A nanobody against a Chloroflexota DUF503 domain

The starting design was a 123-residue nanobody seated against a helix and a neighbouring strand of a DUF503 domain-containing protein from Chloroflexota. All structures here, and every gain, loss or lack of change, were computational estimates rather than measurements.

Target sequence: MNVAVCALKFRLPENHSLKGKRQIVHSITGRLQNRFHVTAAEVEGQGLWQVCTIGIACVSNCGEHARETIEHAVAFVVEGYPDIEVLGVRMEVIPVD

Starting nanobody: QVKLEESGGGSVQAGGSLRLSCAASGHTKNILYMGWFRQVPGKEREGVARIFVLAGSTWYADSVRDRFTISQDNAKNTVYLQMNSLKLEDTAIYYCTLARSLDEYYNPEDEVWGQGTQVTVSS

Predicted starting complex, target first:
């Protein structure tokens, strides 16, 4: 069994409210869960309205498939939300036996 | 309007090493993947190595795994292919490629392609 995990950190330079950030975060996490069947949530910076860290995780019996799923999830966010500014992506595939 | 400039090809004896470079210039926004394909004349192009530029995660064809290493310099929009323990069958034209979307990733003919650089391995 393999678990792929990712921290996607980004800025929202066009966002000017905490409510606006929460709507964007809800949109991102919901679409990730529905499209890629991953777990996604904001994991840091909940009080900040222009910075966000979203954690993404998925489980697969194939480490390359798990990695590719996470890569495509990140690409989907970058393609679908052109106003975000990516600050970093950290990704790891963890074998769990 | 993105351009790829490849360098580092040439001739080498079997067992030797070469390092290819590929620099992206022009409109480099939204790069998702960079990597290398190769083509032996009369055969189809095959993927060699790819890197997901946002996270640095890599993929290699089985035939080159553990001999070739792809790496990147994000500040220069440049990727490198270190080719070690070269074999006669590694002789090919090597193309740098760049995908700006998942559609391009799934349809490599729609990616941005370099002009190609010849790698020749002799015994």
């Amino acid at each position: 069994m393999n678990v792929a995990v990712c921290a996607l950190k980004f800025r929202l330079p066009e966002n000017h409210s905490l409510k606006g950030k929460r709507q964007i975060v809800h949109s991102i996490t919901g679409r990730l869960q529905n499209r890629f069947h991953v777990t996604a949530a904001e994991v840091e910076g909940q009080g900040l309205w222009q910075v966000c860290t979203i954690g993404i995780a998925c489980v697969s019996n194939c480490g390359e498939h798990a990695r590719e799923t996470i890569e495509h999830a990140v690409a989907f966010v970058v393609e679908g939300y052109p106003d975000i500014e990516v600050l970093g992506v950290r990704m790891e595939v963890i074998p769990v036996d | 309007q993105v351009k790829l400039e490849e360098s580092g090809g040439g001739s080498v004896q079997a067992g030797g090493s070469l390092r290819l470079s590929c620099a992206a210039s022009g409109h480099t926004k939204n790069i998702l993947y960079m990597g290398w394909f190769r083509q032996v004349p009369g055969k189809e192009r095959e993927g060699v190595a790819r890197i997901f530029v946002l996270a640095g995660s890599t993929w290699y064809a089985d035939s080159v795994r553990d001999r070739f290493t792809i790496s990147q310099d994000n500040a220069k929009n440049t990727v490198y292919l270190q080719m070690n323990s070269l074999k006669l069958e590694d002789t090919a034209i090597y193309y740098c490629t760049l995908a700006r979307s998942l559609d391009e990733y799934y349809n490599p003919e729609d990616e941005v392609w370099g002009q190609g650089t010849q790698v020749t391995v002799s015994s």

Residues are numbered sequentially along each chain, not by an antibody scheme. In the binder's CDR1, Leu32 rested on the target's Ala75, and Tyr33 packed against and hydrogen-bonded to Glu71. In CDR2, Phe52 covered the target's Glu71 and Val74, Ala55 met Val89, and Ser57 lay against Arg67 while hydrogen-bonding to Glu71. The binder's Trp59 and framework Arg65 engaged the target's Glu64. In CDR3, Leu102, Tyr105 and Tyr106 gathered around the target's His72. Each mutant was compared with the parent, meaning the best design up to that point.

Arginine in place of the binder's Tyr105 was predicted to be severely damaging. The tyrosine had packed against the target's His72, and the mutant could not be placed on the target with confidence. A flexible, charged chain was perhaps a poor substitute for the ring, despite the glutamates nearby.

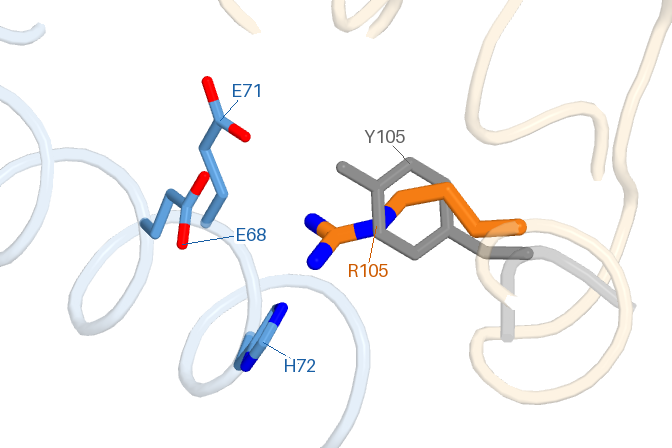
Arginine in place of Tyr105 near the target's Glu68, Glu71 and His72, with the old side chain gray, the new one orange and target residues blue. Only one of the repeated predictions is pictured each time, with dashes for its possible hydrogen bonds; only those that persist from model to model count as bonds in the text.

Valine in place of the binder's Ala55 was predicted to be damaging. Alanine's methyl group had touched Val89 on the target's strand, whereas valine gave no reliable binding geometry. Both are nonpolar, so the likely difficulty was room for a branched side chain.

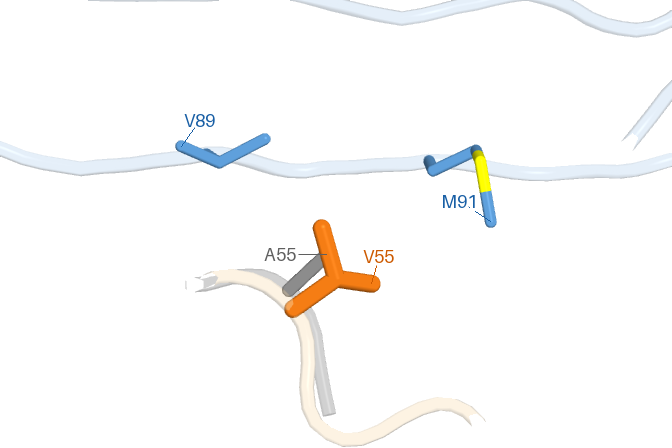
Valine in place of Ala55, beside the target's Val89 and Met91.

A mutant with valine in place of Leu32, arginine in place of Phe52 and tyrosine in place of Leu54 was predicted to be highly damaging. These binder residues had contacted or skirted a nonpolar patch formed by the target's Val74, Ala75, Val78 and Val89. Introducing charge there may have been costly, but the mutant's position was uncertain and no single swap could be blamed.

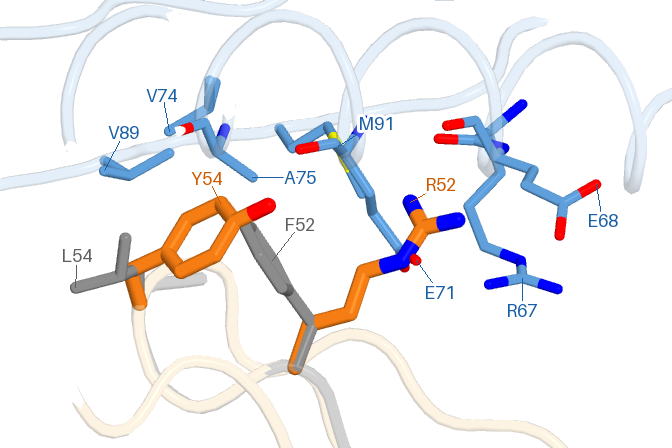
Arginine in place of Phe52 and tyrosine in place of Leu54, overlaid on the parent's pose near the target's Glu71, Val74 and Val89.

Isoleucine in place of Leu54, together with aspartate in place of Leu102, was predicted to be severely damaging. The binder's Leu54 had only grazed the target's valines, while Leu102 had packed on His72 and Ala75 and hydrogen-bonded to Glu79 through its backbone. No dependable complex emerged. Aspartate may have been repelled by this acidic helix, although the isoleucine could also have contributed.

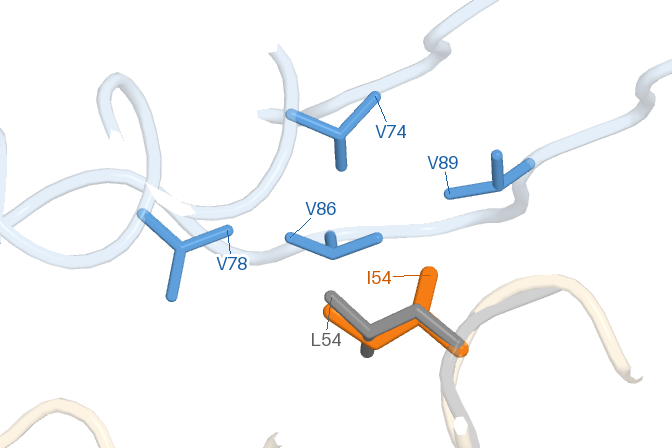
Isoleucine in place of Leu54, overlaid on the parent's pose beside the target's Val74, Val78, Val86 and Val89.

The prediction for tyrosine in place of Phe52 with leucine in place of Ser57 was again heavily damaging, and the docking was unresolved. Leucine could not supply serine's hydrogen bond to the target's Glu71, and tyrosine added a hydroxyl to a ring that had lain against Val74. Either change might have unsettled the fit.

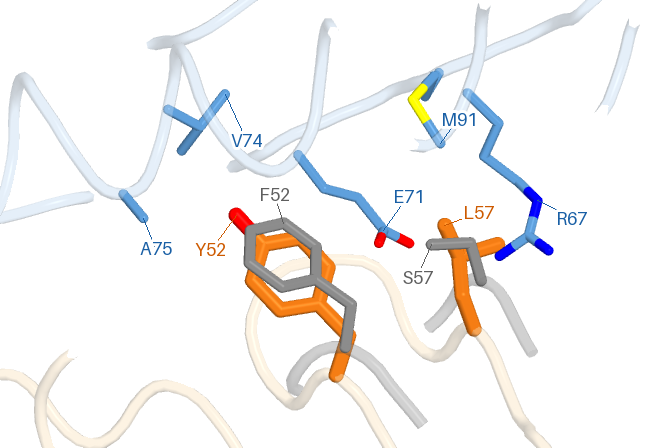
Tyrosine in place of Phe52 and leucine in place of Ser57, near the target's Arg67, Glu71, Val74 and Met91.

Threonine in place of the binder's Ser57 was predicted to be advantageous. It preserved the hydrogen bond to the target's Glu71 and the packing on Arg67, and it also reached Met91. The extra methyl group apparently added nonpolar contact without sacrificing the hydroxyl. This mutant became the parent.

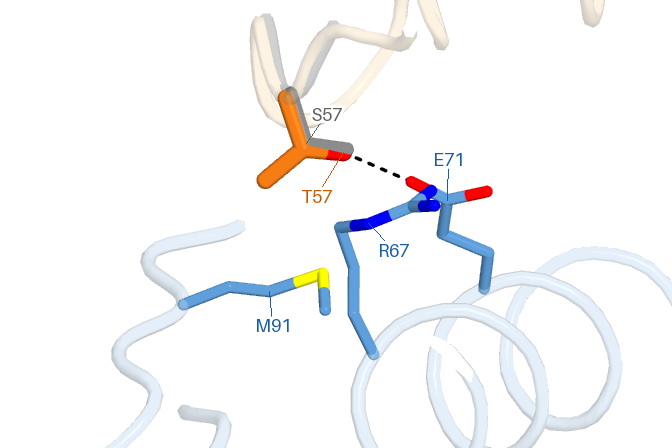
Threonine in place of Ser57, among the target's Arg67, Glu71 and Met91.

Leucine in place of Thr57, combined with tyrosine in place of Leu102, was predicted to be very damaging and left no trustworthy model of the complex. The hydroxyl that had bonded to the target's Glu71 was gone, a plausible cause. The effect of tyrosine where leucine had met His72 and Ala75 could not be judged separately.

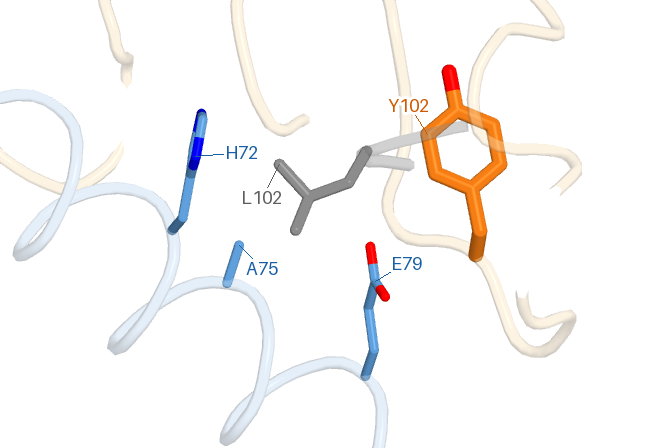
Tyrosine in place of Leu102, overlaid on the parent's pose near the target's His72, Ala75 and Glu79.

With arginine in place of Tyr33 and phenylalanine in place of Thr57, the predicted effect was severely damaging. Both original residues had hydrogen-bonded to the target's Glu71. Arginine could in principle have paired with that carboxylate, but no convincing arrangement was found, perhaps because the swaps together disrupted the fit around it.

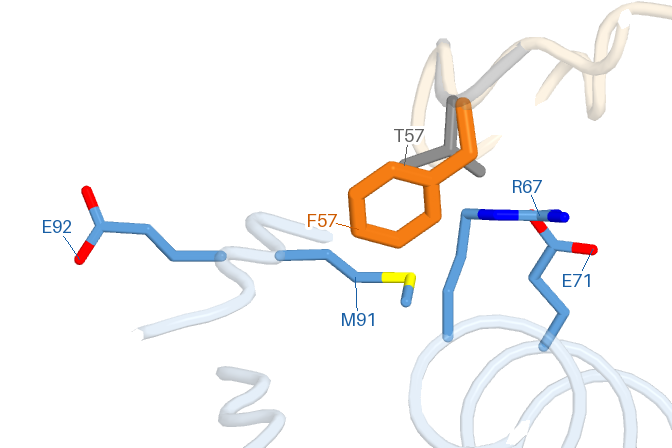
Phenylalanine in place of Thr57, overlaid on the parent's pose near the target's Arg67, Glu71, Met91 and Glu92.

Proline in place of Leu54 and valine in place of Leu102 were jointly predicted to be highly damaging. Proline may have distorted CDR2, and the shorter valine may have fallen short of the target's His72 and Ala75. Without a settled position for the mutant, both explanations remained conjecture.

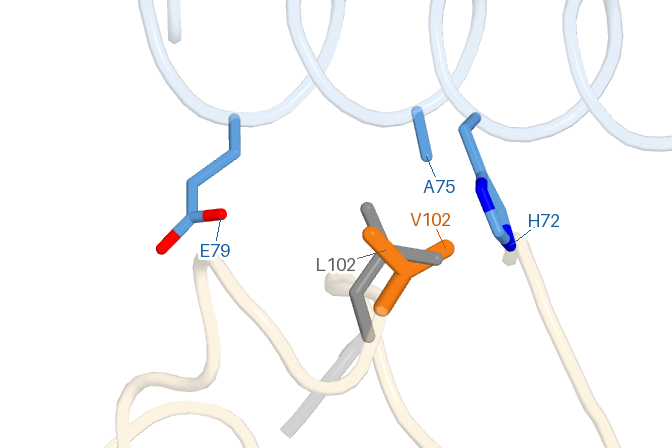
Valine in place of Leu102, near the target's His72, Ala75 and Glu79.

Serine in place of Thr58, paired with lysine in place of Tyr106, was predicted to be advantageous. Serine brushed the target's Arg67 as lightly as threonine had. Lysine gave up the tyrosine's packing and hydrogen bond with His72 and found no stable partner, so the contacts did not explain the gain. Added positive charge near an acidic surface was one possibility. Both swaps passed into the parent.

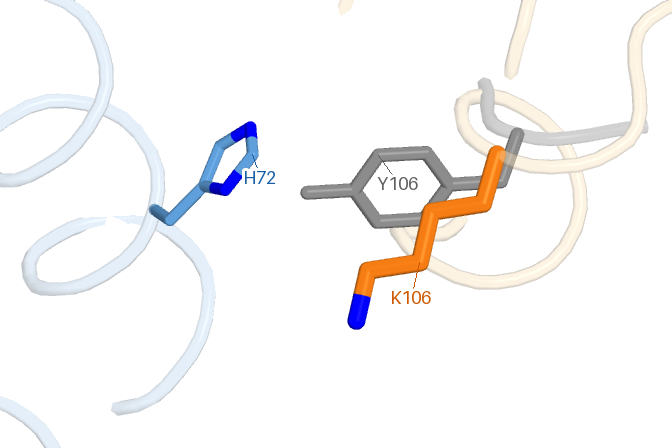
Lysine in place of Tyr106, with the target's His72.

A mutant carrying aspartate in place of Gly56, tryptophan in place of Leu102 and serine in place of Asp103 was predicted to be advantageous. The tryptophan retained leucine's contacts with the target's His72, Ala75 and Glu79, extended the packing to Glu68 and Glu71, and hydrogen-bonded to His72. A broad indole ring with a hydrogen-bond donor seemed well suited to this partly polar helix face. The binder's Lys106 now also formed a salt bridge with Glu68. Positions 56 and 103 made no lasting target contact before or after, but indirect effects were possible, so credit stayed with the set. All three swaps were carried forward.

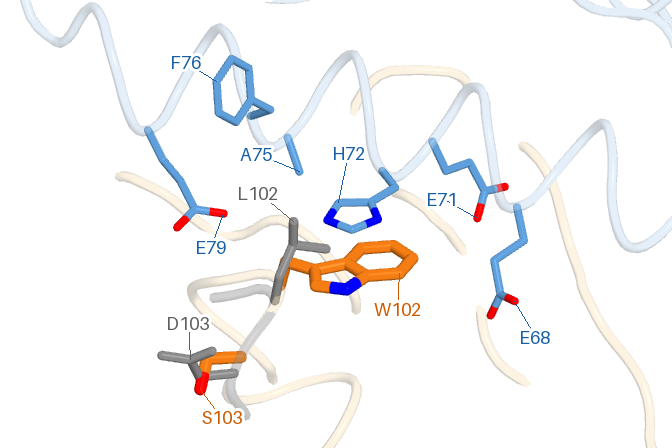
Tryptophan in place of Leu102 and serine in place of Asp103, along the target's Glu68, Glu71, His72, Ala75 and Glu79.

Lysine in place of the binder's Trp102 was predicted to be severely damaging, with no well-defined complex. Although the tryptophan had lain among the target's glutamates, a positive charge did not make up for its removal. The site appeared to depend more on surface coverage than on opposite charge.

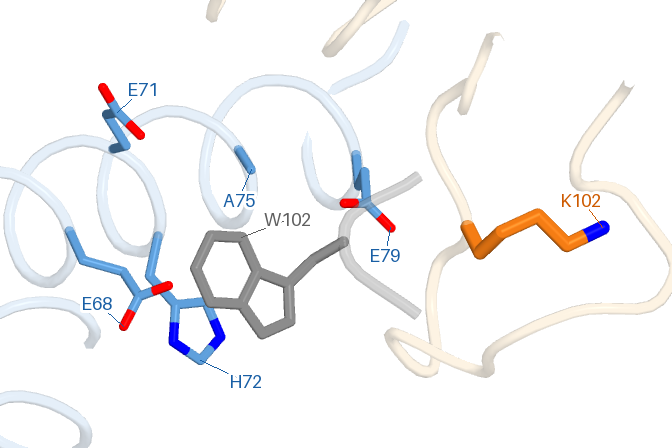
Lysine in place of Trp102, overlaid on the parent's pose near the target's Glu68, Glu71, His72, Ala75 and Glu79.

Serine in place of Thr57 with leucine in place of Trp102, both returns to starting residues, was predicted to be highly damaging. Serine still bonded to the target's Glu71 but lost Arg67 and Met91. Leucine packed on His72, Ala75, Phe76 and Glu79 and kept the backbone bond, yet lacked the indole's reach to Glu68 and Glu71 and its hydrogen bond to His72. The binder's Lys106 lost its salt bridge, and renewed packing of Tyr105 on His72 evidently did not compensate.

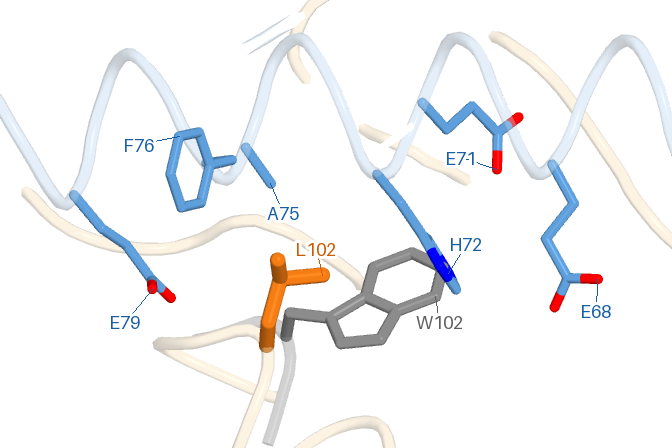
Leucine in place of Trp102, beside the target's His72, Ala75, Phe76 and Glu79.

Alanine in place of Leu54, along with arginine in place of Ser58, was predicted to be damaging. In this parent, Leu54 packed on the target's Val78 and Val89, whereas alanine reached only Val89. Position 58 remained at the fringe of Arg67. Lost nonpolar packing was the simplest reading, though repulsion between the arginines could not be excluded.

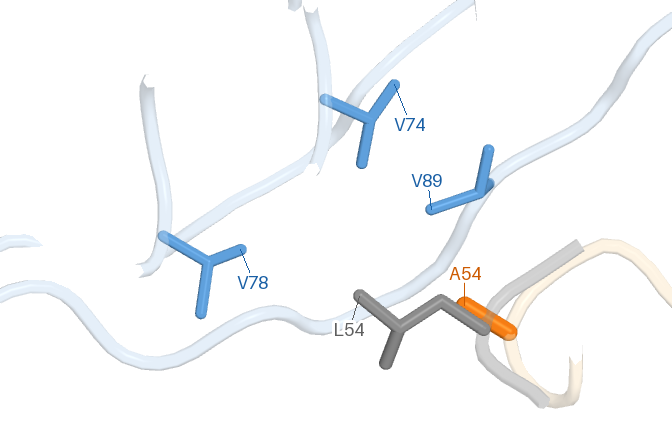
Alanine in place of Leu54, facing the target's Val74, Val78 and Val89.

Asparagine in place of the binder's Tyr33 was predicted to be severely damaging. Tyrosine had both packed against and hydrogen-bonded to the target's Glu71, which asparagine scarcely reached. Polarity alone seemed insufficient without the ring's length and surface.

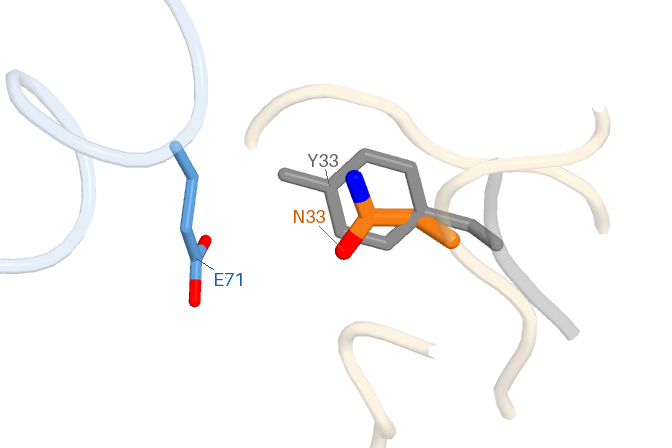
Asparagine in place of Tyr33, with the target's Glu71.

Isoleucine in place of the binder's Ser101 was predicted to be very damaging, leaving the binding mode undetermined. Serine had made only glancing contact with the target's Glu79, which did little to explain so large a loss. A bulky, branched neighbour may have disturbed the loop presenting Trp102.

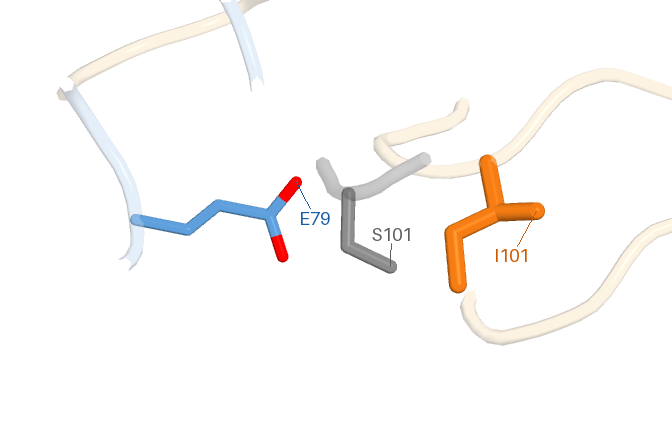
Isoleucine in place of Ser101, overlaid on the parent's pose beside the target's Glu79.

Proline in place of the binder's Trp102 was predicted to be heavily damaging. It still touched the target's His72 and Ala75, but the packing on Glu68 and Glu71 and the hydrogen bond to His72 disappeared. So did the backbone bond to Glu79, as expected for a residue with no amide hydrogen. The binder's Lys106 lost its salt bridge, and new packing of Phe52 on the target's Met91 did not offset these losses.

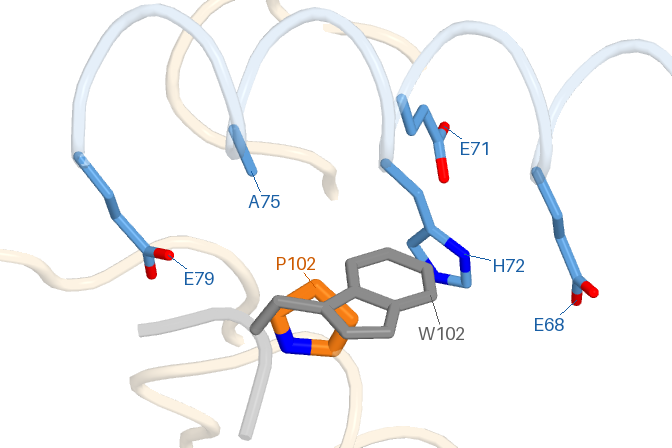
Proline in place of Trp102, near the target's Glu68, Glu71, His72, Ala75 and Glu79.

The best design overall therefore carried Asp56, Thr57, Ser58, Trp102, Ser103 and Lys106. It was predicted to be far better than the starting nanobody, and its interface was modelled with confidence.

Final nanobody: QVKLEESGGGSVQAGGSLRLSCAASGHTKNILYMGWFRQVPGKEREGVARIFVLADTSWYADSVRDRFTISQDNAKNTVYLQMNSLKLEDTAIYYCTLARSWSEYKNPEDEVWGQGTQVTVSS

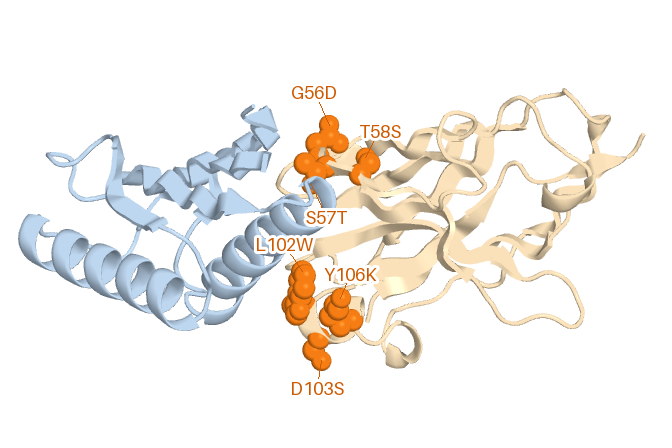
The whole final complex, with the target pale blue, the binder pale orange and side chains that differ from the start as orange spheres.

The predictions favored a binder that surrounded the target's Glu71 with a long aromatic hydrogen-bond donor, Tyr33, and a small hydroxyl-bearing residue, Thr57, whose added methyl accompanied contact with Met91. They favored tryptophan at binder position 102, spanning the helix from Glu68 to Ala75 with its backbone free to bond to Glu79. Nonpolar Leu32, Phe52, Leu54 and a small Ala55 covered the target's patch of Val74, Ala75, Val78 and Val89. At the margins, the binder's Trp59 engaged Glu64 and Lys106 paired with Glu68.

The predictions argued against enlarging the binder's Ala55 or Ser101, shortening Tyr33, or placing proline at position 102. Bulky residues at position 57 also fared poorly, though only ever alongside other swaps. Despite the target's acidic helix, positive charge was disfavored where it displaced the rings of Trp102 or Tyr105, and it accompanied a predicted gain only at position 106.